A nanobody against the small subunit of exodeoxyribonuclease 7

The target was the exodeoxyribonuclease 7 small subunit from Bacillota, or a domain of it: MPEYKYEEAIARLEEIIEKLEQGNLSLEESLSLFEEGIKLTKICTKILDEAEGRVQVLIKDLNGQIDFKDFDGGCI

The starting binder was a nanobody, numbered here sequentially rather than by an antibody scheme: QVQLQESGGGLVQAGGSLRLSCTTSGFTSDPAALSWFRQAPGEEREFVGRILVYYGSTRYADSVKGRFTISRDNAKNTFYLQMNSLKTEDTAVYYCAALDLDDAGLYWGQGTQVTVSS

In silico complex, binder last:
Amino acid sequence: MPEYKYEEAIARLEEIIEKLEQGNLSLEESLSLFEEGIKLTKICTKILDEAEGRVQVLIKDLNGQIDFKDFDGGCI
Amino acid sequence: QVQLQESGGGLVQAGGSLRLSCTTSGFTSDPAALSWFRQAPGEEREFVGRILVYYGSTRYADSVKGRFTISRDNAKNTFYLQMNSLKTEDTAVYYCAALDLDDAGLYWGQGTQVTVSS
Repeated sequence: MPEYKYEEAIARLEEIIEKLEQGNLSLEESLSLFEEGIKLTKICTKILDEAEGRVQVLIKDLNGQIDFKDFDGGCI
Repeated sequence: QVQLQESGGGLVQAGGSLRLSCTTSGFTSDPAALSWFRQAPGEEREFVGRILVYYGSTRYADSVKGRFTISRDNAKNTFYLQMNSLKTEDTAVYYCAALDLDDAGLYWGQGTQVTVSS
């Protein structure tokens, strides 16, 4: 499911960007596409932050000490 | 203000290589995407390639696939277009464009000339 959602998000974001680059949209259409684009980028950053968080916790368990900077990387 | 500036254009012989730079400034965070376009005199602007910054994925026009590569300098807010195996048909002004979702903006550079001689 995450891999499927990831690839779908990429494809949709590419489509949105192509439409915006053409420059022939109404203001309402453009703003709607920007709003959707923001949501799509948050999907990626949330997935990456969750994966990084799991890796850092695992490293901590193995080593007994970890720099906690990476635990603050939520998608908001 | 957001600004994009291309550089690295010039004269190169067919079969040669050239690396263009797109220096970005004024963004609050990373742009969501960085695209390269090109335009020869009297022609419409043509898509060359794009990187989706948050995803790290790239897409290229069929005419340049396998010859051009987009990359980024981690420290300098600079994106690159590495152009290999250049052909005379690649002669154009090359533009970078960036999508900033924070400001709902699409920004364009002023372009850099690439001339490929036979």

The site was helical. The target's Ile10, Leu13, Ile17, Leu20, Phe34, Ile38 and Cys44 formed a nonpolar surface covered mainly by the binder's CDR2 and CDR3 loops, with the target's Glu14 and Glu21 as an acidic border. All structures and binding outcomes were computational estimates, and none was measured.

Trial 1, R50F/Y55L/A104S, was predicted to diminish binding relative to the starting design, the first incumbent. Binder Arg50 had formed salt bridges with target Glu14 and Glu21, Tyr55 had nestled among target residues including Tyr6, Ile10 and Cys44, and Ala104 had met target Phe34. The variant could not be placed reliably, though losing the charge pairing was a plausible cause.

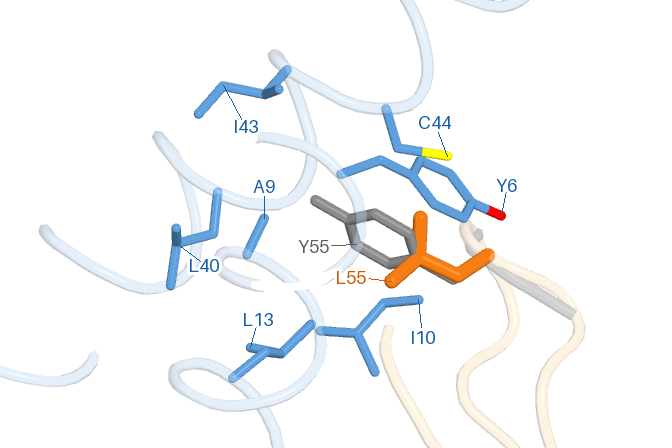
Y55L is overlaid on the earlier pose near target Tyr6, Ile10 and Cys44, with the old side chain gray, the new orange and target residues blue. The close-ups each come from a single predicted structure, whose polar contacts are dashed; a bond that most other predictions lack is treated as absent in the text.

Trial 2, Y54Q, improved predicted binding and became the incumbent. In CDR2, Tyr54 had rested against target Thr41, whereas glutamine only grazed target Thr45. Binder Tyr55 moved its hydrogen bond from the target backbone at Leu40 to Thr41 and reached target Leu48, while some packing on target Leu13 and Ile38 lapsed. The smaller residue may have let its neighbor settle better.

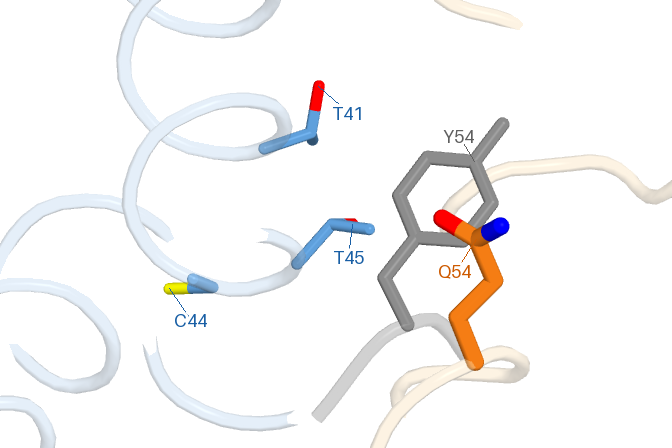
Y54Q is shown with target Thr41, Cys44 and Thr45.

In trial 3, Q54V/L99D, the predicted effect was strongly negative, and no dependable pose emerged. Binder Gln54 had made little contact, but Leu99 in CDR3 had lain against target Ile17, Leu20 and Phe34. Burying a carboxylate there was probably costly, although the changes were not separated.

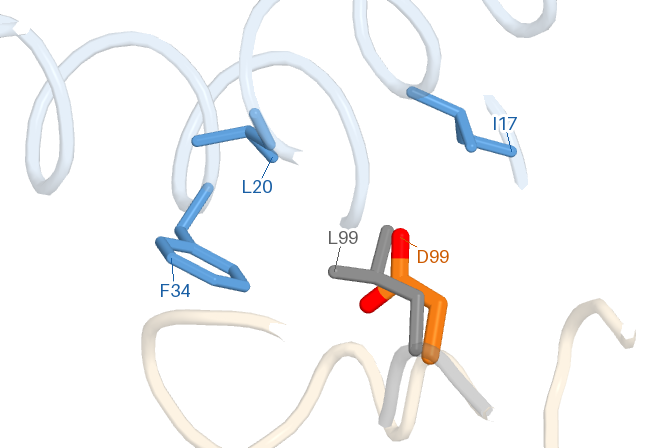
L99D is overlaid near target Ile17, Leu20 and Phe34.

Trial 4, L101Y/A104L, greatly underperformed in silico. In CDR3, Leu101 had covered target Phe34 and Gly37, with Ala104 also against that phenylalanine. Both replacements were larger and might have crowded the patch, but no trustworthy structure was available to show it.

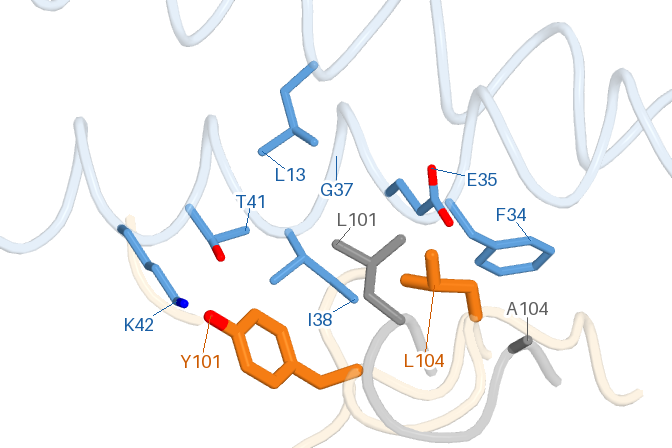
L101Y/A104L is overlaid near target Phe34, Gly37 and Ile38.

Trial 5, L52D/Y55L/L106I, was expected to reduce affinity sharply and gave no clear binding geometry. Binder Leu52 had touched target Ile10 and Glu14, Tyr55 had hydrogen-bonded to target Thr41 and Thr45, and Leu106 had met target Glu21. Repulsion between the new aspartate and target Glu14 was one possible cause.

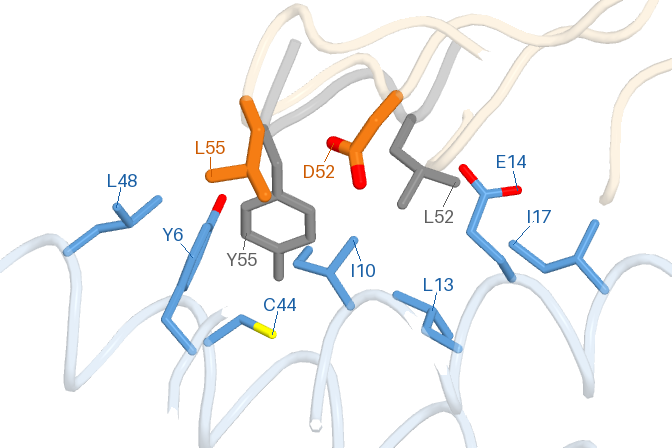
L52D and Y55L are overlaid near target Ile10, Glu14 and Cys44.

Trial 6 made L101Y alone, and predicted binding was greatly reduced. This change thus needed no help from A104L to lose a credible pose. The target surface at Phe34 and Gly37 may have been unable to accommodate the longer side chain or satisfy its hydroxyl.

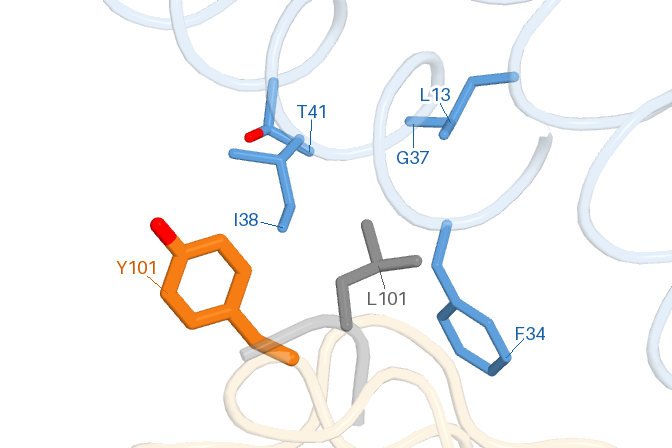
L101Y is overlaid near target Leu13, Phe34 and Gly37.

Trial 7, S35A/S57R, had a strongly negative predicted effect and left the binder's placement uncertain. Alanine could not keep the hydrogen bond from CDR1 Ser35 to target Glu21. In CDR2, arginine added bulk where Ser57 had only brushed target Ile10 and Glu14. Either change could have been responsible.

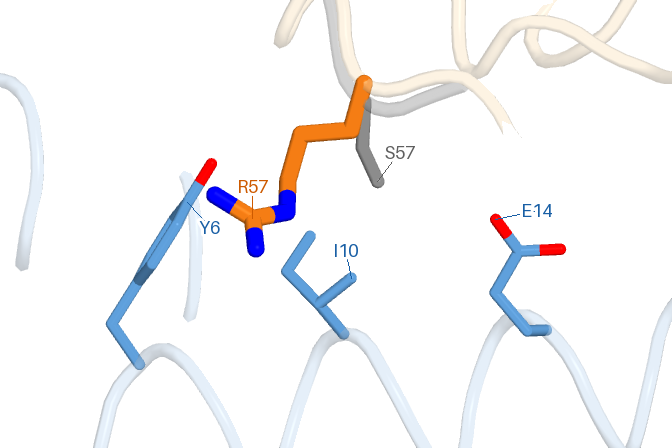
S57R is overlaid near target Tyr6, Ile10 and Glu14.

Trial 8, Y55S/R59H/A104F, was predicted to diminish binding markedly. Serine could hardly fill the space of binder Tyr55, histidine was unlikely to retain the salt bridge from binder Arg59 to target Glu18, and phenylalanine added bulk beside target Phe34. Without a reliable pose, these explanations remained conjecture.

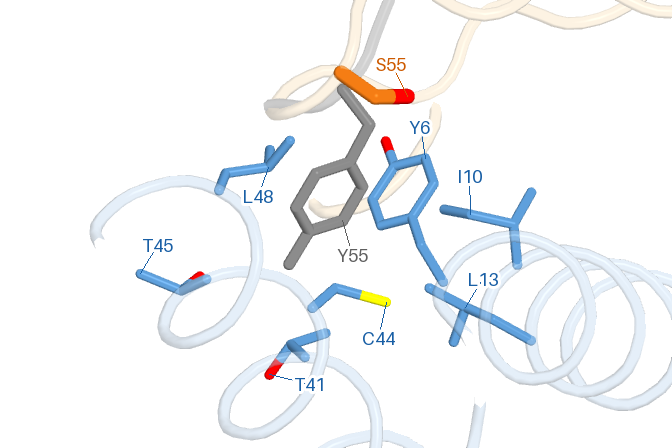
Y55S is overlaid near target Tyr6, Ile10, Cys44 and Leu48.

With R50H in trial 9, predicted binding fell steeply and no convincing complex formed. Binder Arg50 had spanned target Glu14 and Glu21 while lying against target Ile17. Histidine, shorter and mostly neutral, presumably lacked both the reach and the charge.

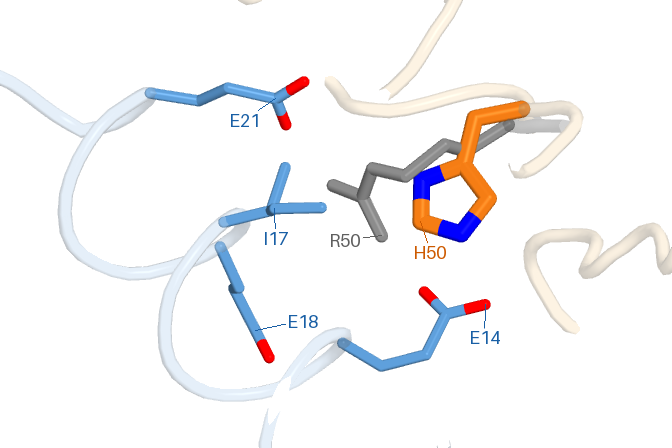
R50H is overlaid near target Glu14, Ile17 and Glu21.

Trial 10, R50Y/R59K/A104L, underperformed badly in silico, with no settled pose. Lysine preserved a positive charge near target Glu18, and leucine enlarged the side chain facing target Phe34. Tyrosine could not replace the salt bridges of binder Arg50, perhaps the main liability.

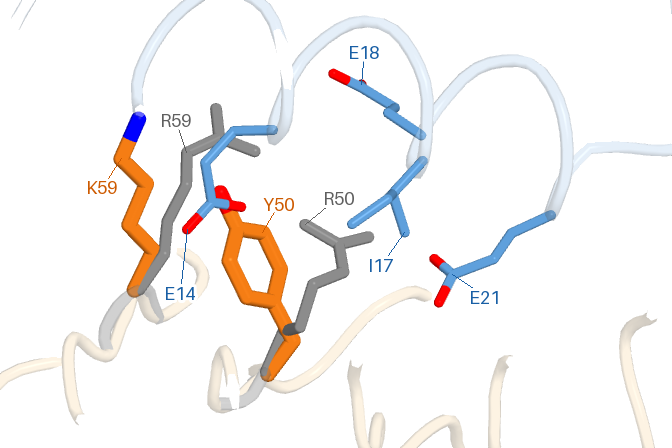
R50Y and R59K are overlaid near target Glu14, Glu18 and Glu21.

Trial 11, A33Q/R50H/A104G, was expected to reduce affinity greatly, and its pose was unresolved. Binder Ala33 and Ala104 had offered methyl groups to target Ile17 and Phe34, respectively. Because R50H had been so damaging alone, little could be inferred about either alanine.

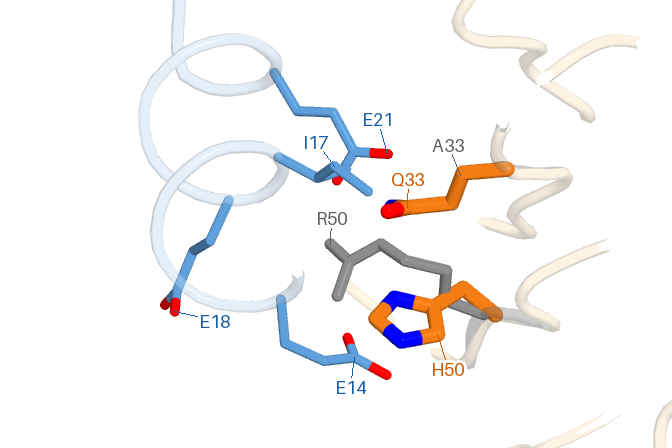
A33Q and R50H are overlaid near target Glu14, Ile17 and Glu21.

Trial 12, D102Y/G105A, was predicted to boost binding, and both CDR3 changes joined the incumbent. Binder Asp102 had lacked a steady partner, whereas tyrosine lay against target Ile38, which binder Leu101 also regained. Binder Ala105, like the glycine before it, merely skimmed target Phe34. Better cover of the isoleucine may have explained the gain, but neither change was tested alone.

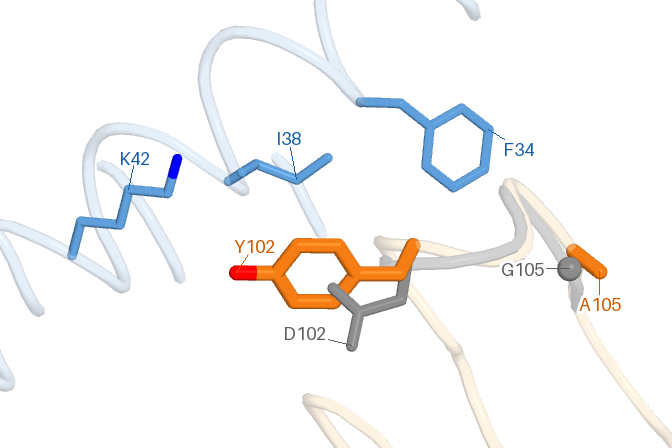
D102Y/G105A is shown with target Phe34, Ile38 and Lys42.

For Y55N in trial 13, the predicted effect was strongly negative, with no reliable placement. Besides its hydrogen bonds, binder Tyr55 had contacted target Tyr6, Ile10, Leu13, Cys44 and Leu48. A short polar amide was probably a poor filling for this largely nonpolar pocket.

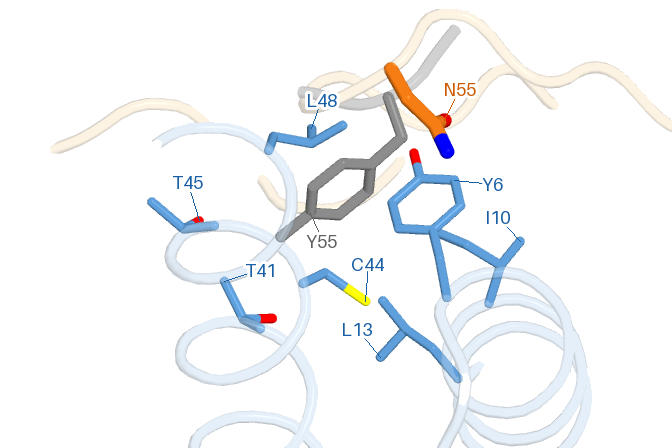
Y55N is overlaid near target Tyr6, Ile10, Cys44 and Leu48.

Trial 14, S57G/L99I/L106P, greatly reduced predicted binding. Glycine removed the hydrogen bond that binder Ser57 by then made to target Glu14, and binder Arg59 lost its packing on that glutamate. Binder Ile99 kept target Ile17 and Leu20 but exchanged Phe34 for Glu21, while Pro106 left target Glu21 and scarcely reached target Leu20 and Phe34. Both the acidic border and the nonpolar surface seemed less well engaged.

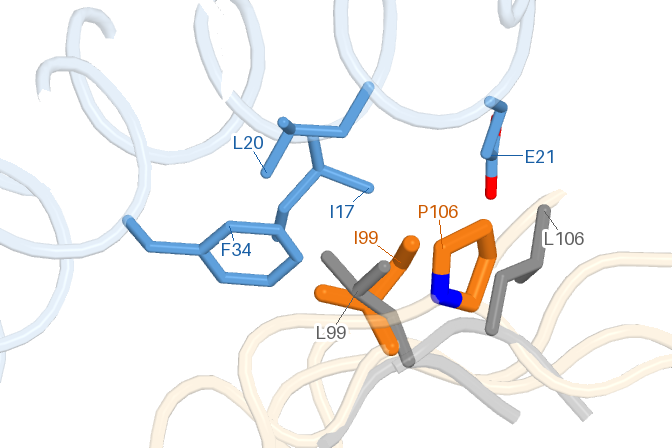
L99I and L106P are shown with target Ile17, Leu20, Glu21 and Phe34.

Trial 15, A32Y, underperformed by a wide margin in silico and yielded no credible pose. Ala32 in CDR1 had only grazed target Ile17, so lost contacts did not explain the result. There may have been no room for a ring.

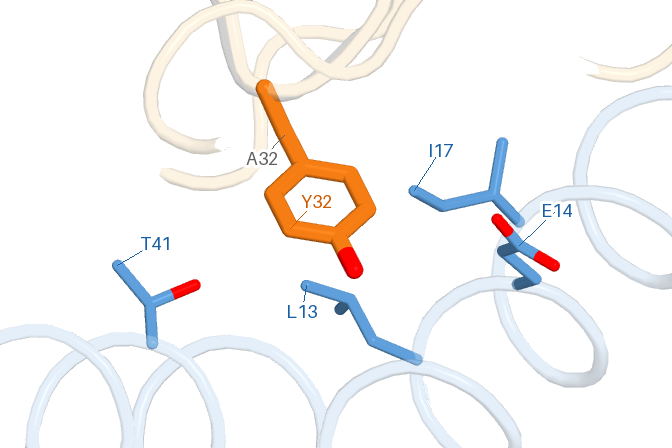
A32Y is overlaid near target Leu13, Ile17 and Thr41.

Trial 16, L52F/S57N, was predicted to diminish binding. Binder Phe52 kept target Glu14 and reached Ile17 but abandoned the leucine's contacts with target Ile10 and Leu13. Asparagine lost the serine's hydrogen bond to target Glu14, and binder Tyr55 lost its bond to target Thr45. The larger pair may have unsettled CDR2.

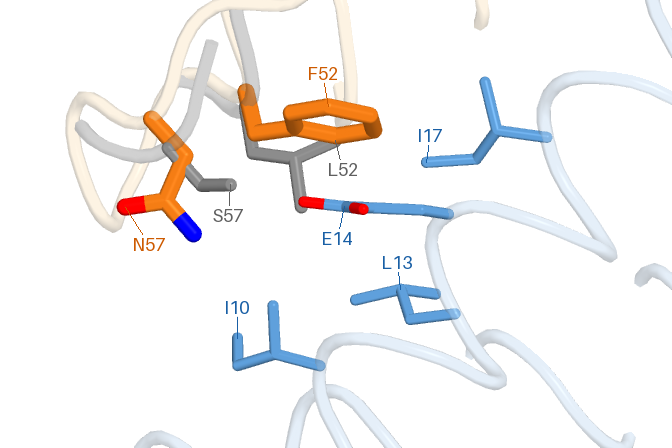
L52F/S57N is shown with target Ile10, Leu13, Glu14 and Ile17.

In trial 17, L101P/L106I, predicted binding was much reduced and the complex was poorly defined. Binder Leu101 had covered target Phe34, Gly37 and Ile38, and Leu106 had met target Glu21. Proline might have shortened the reach of CDR3 or distorted it, though the isoleucine could also have contributed.

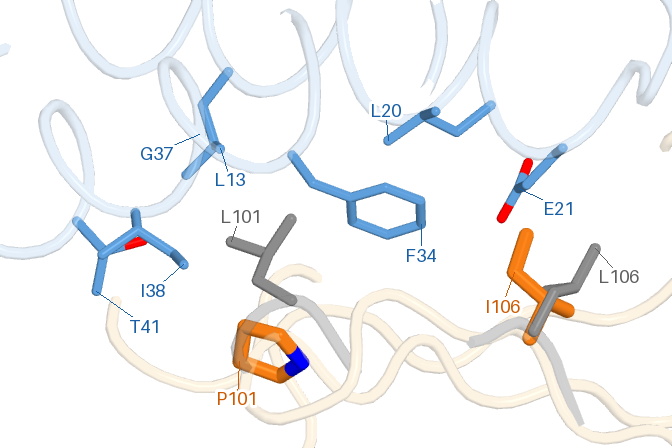
L101P/L106I is overlaid near target Glu21, Phe34 and Ile38.

Trial 18, Y55L/A104V, left predicted binding essentially unchanged, and the incumbent stayed. Binder Leu55 retained only target Cys44, binder Ser57 lost its bond to target Glu14, and Val104 still met target Phe34. The thinner contacts did not explain the tie. The tyrosine's hydrogen bonds may have been dispensable, or valine may have compensated.

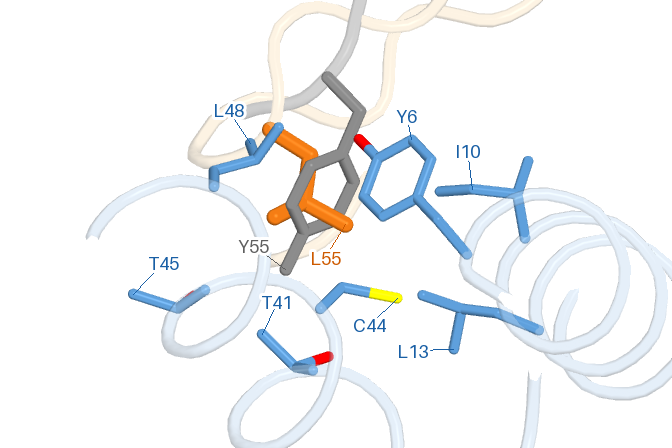
Y55L is shown with target Ile10, Thr41, Cys44 and Thr45.

Trial 19, Y55F/S57V/L101F, was expected to enhance affinity and became the incumbent. Binder Phe55 gave up the tyrosine's hydrogen bonds and sat against target Ile10, Thr41, Cys44 and Leu48, while Val57 traded the bond to target Glu14 for contact with target Ile10. Binder Phe101 kept the leucine's partners and added target Leu13, Ile16 and Ile17. Framework Arg45 also gained a hydrogen bond to the backbone of target Glu21. Greater nonpolar burial was a plausible cause, though no single change could be credited. The contrast with L101Y suggested that its hydroxyl, more than its ring, had been the obstacle.

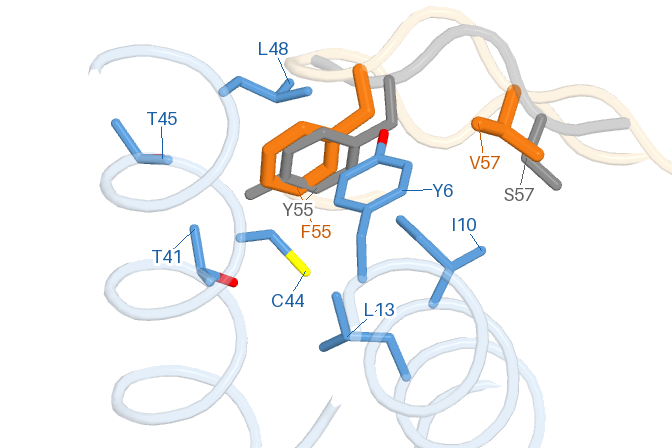
Y55F and S57V are shown with target Ile10, Thr41, Cys44 and Leu48.

The best design carried Y54Q/Y55F/S57V/L101F/D102Y/G105A and far outperformed the start in silico, although its modelled interface was only moderately certain. Its sequence was: QVQLQESGGGLVQAGGSLRLSCTTSGFTSDPAALSWFRQAPGEEREFVGRILVQFGVTRYADSVKGRFTISRDNAKNTFYLQMNSLKTEDTAVYYCAALDFYDAALYWGQGTQVTVSS

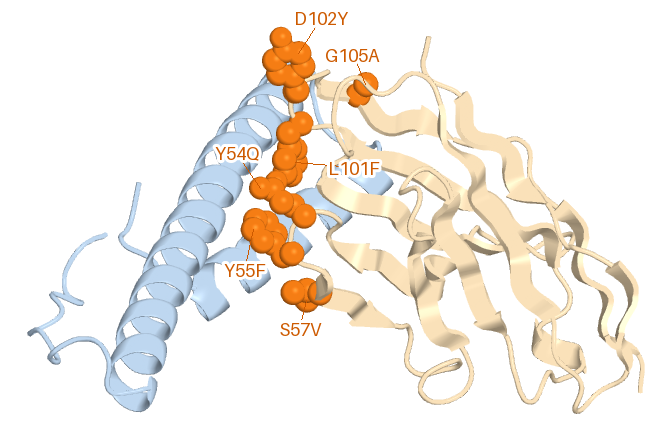
The final complex is shown with the target pale blue, the binder pale orange and side chains that differ from the start as orange spheres.

The predictions favored a binder that paired with the target's acidic border and covered its nonpolar surface. At the border, the clearest requirement was binder Arg50 between target Glu14 and Glu21, accompanied by the Ser35 hydrogen bond. On the nonpolar surface, the favored binder combined Leu52, Phe55 and Val57 around target Ile10 with Leu99 and Phe101 across target Ile17 and Phe34. It kept small side chains at its own positions 32, 33 and 104, and its Gln54, preferred over tyrosine, ended up hydrogen-bonded to target Thr45. Single changes argued against histidine at binder position 50, asparagine at 55, and tyrosine at 32 or 101. Combined changes warned, less conclusively, against aspartate at 52 or 99 and proline at 101 or 106.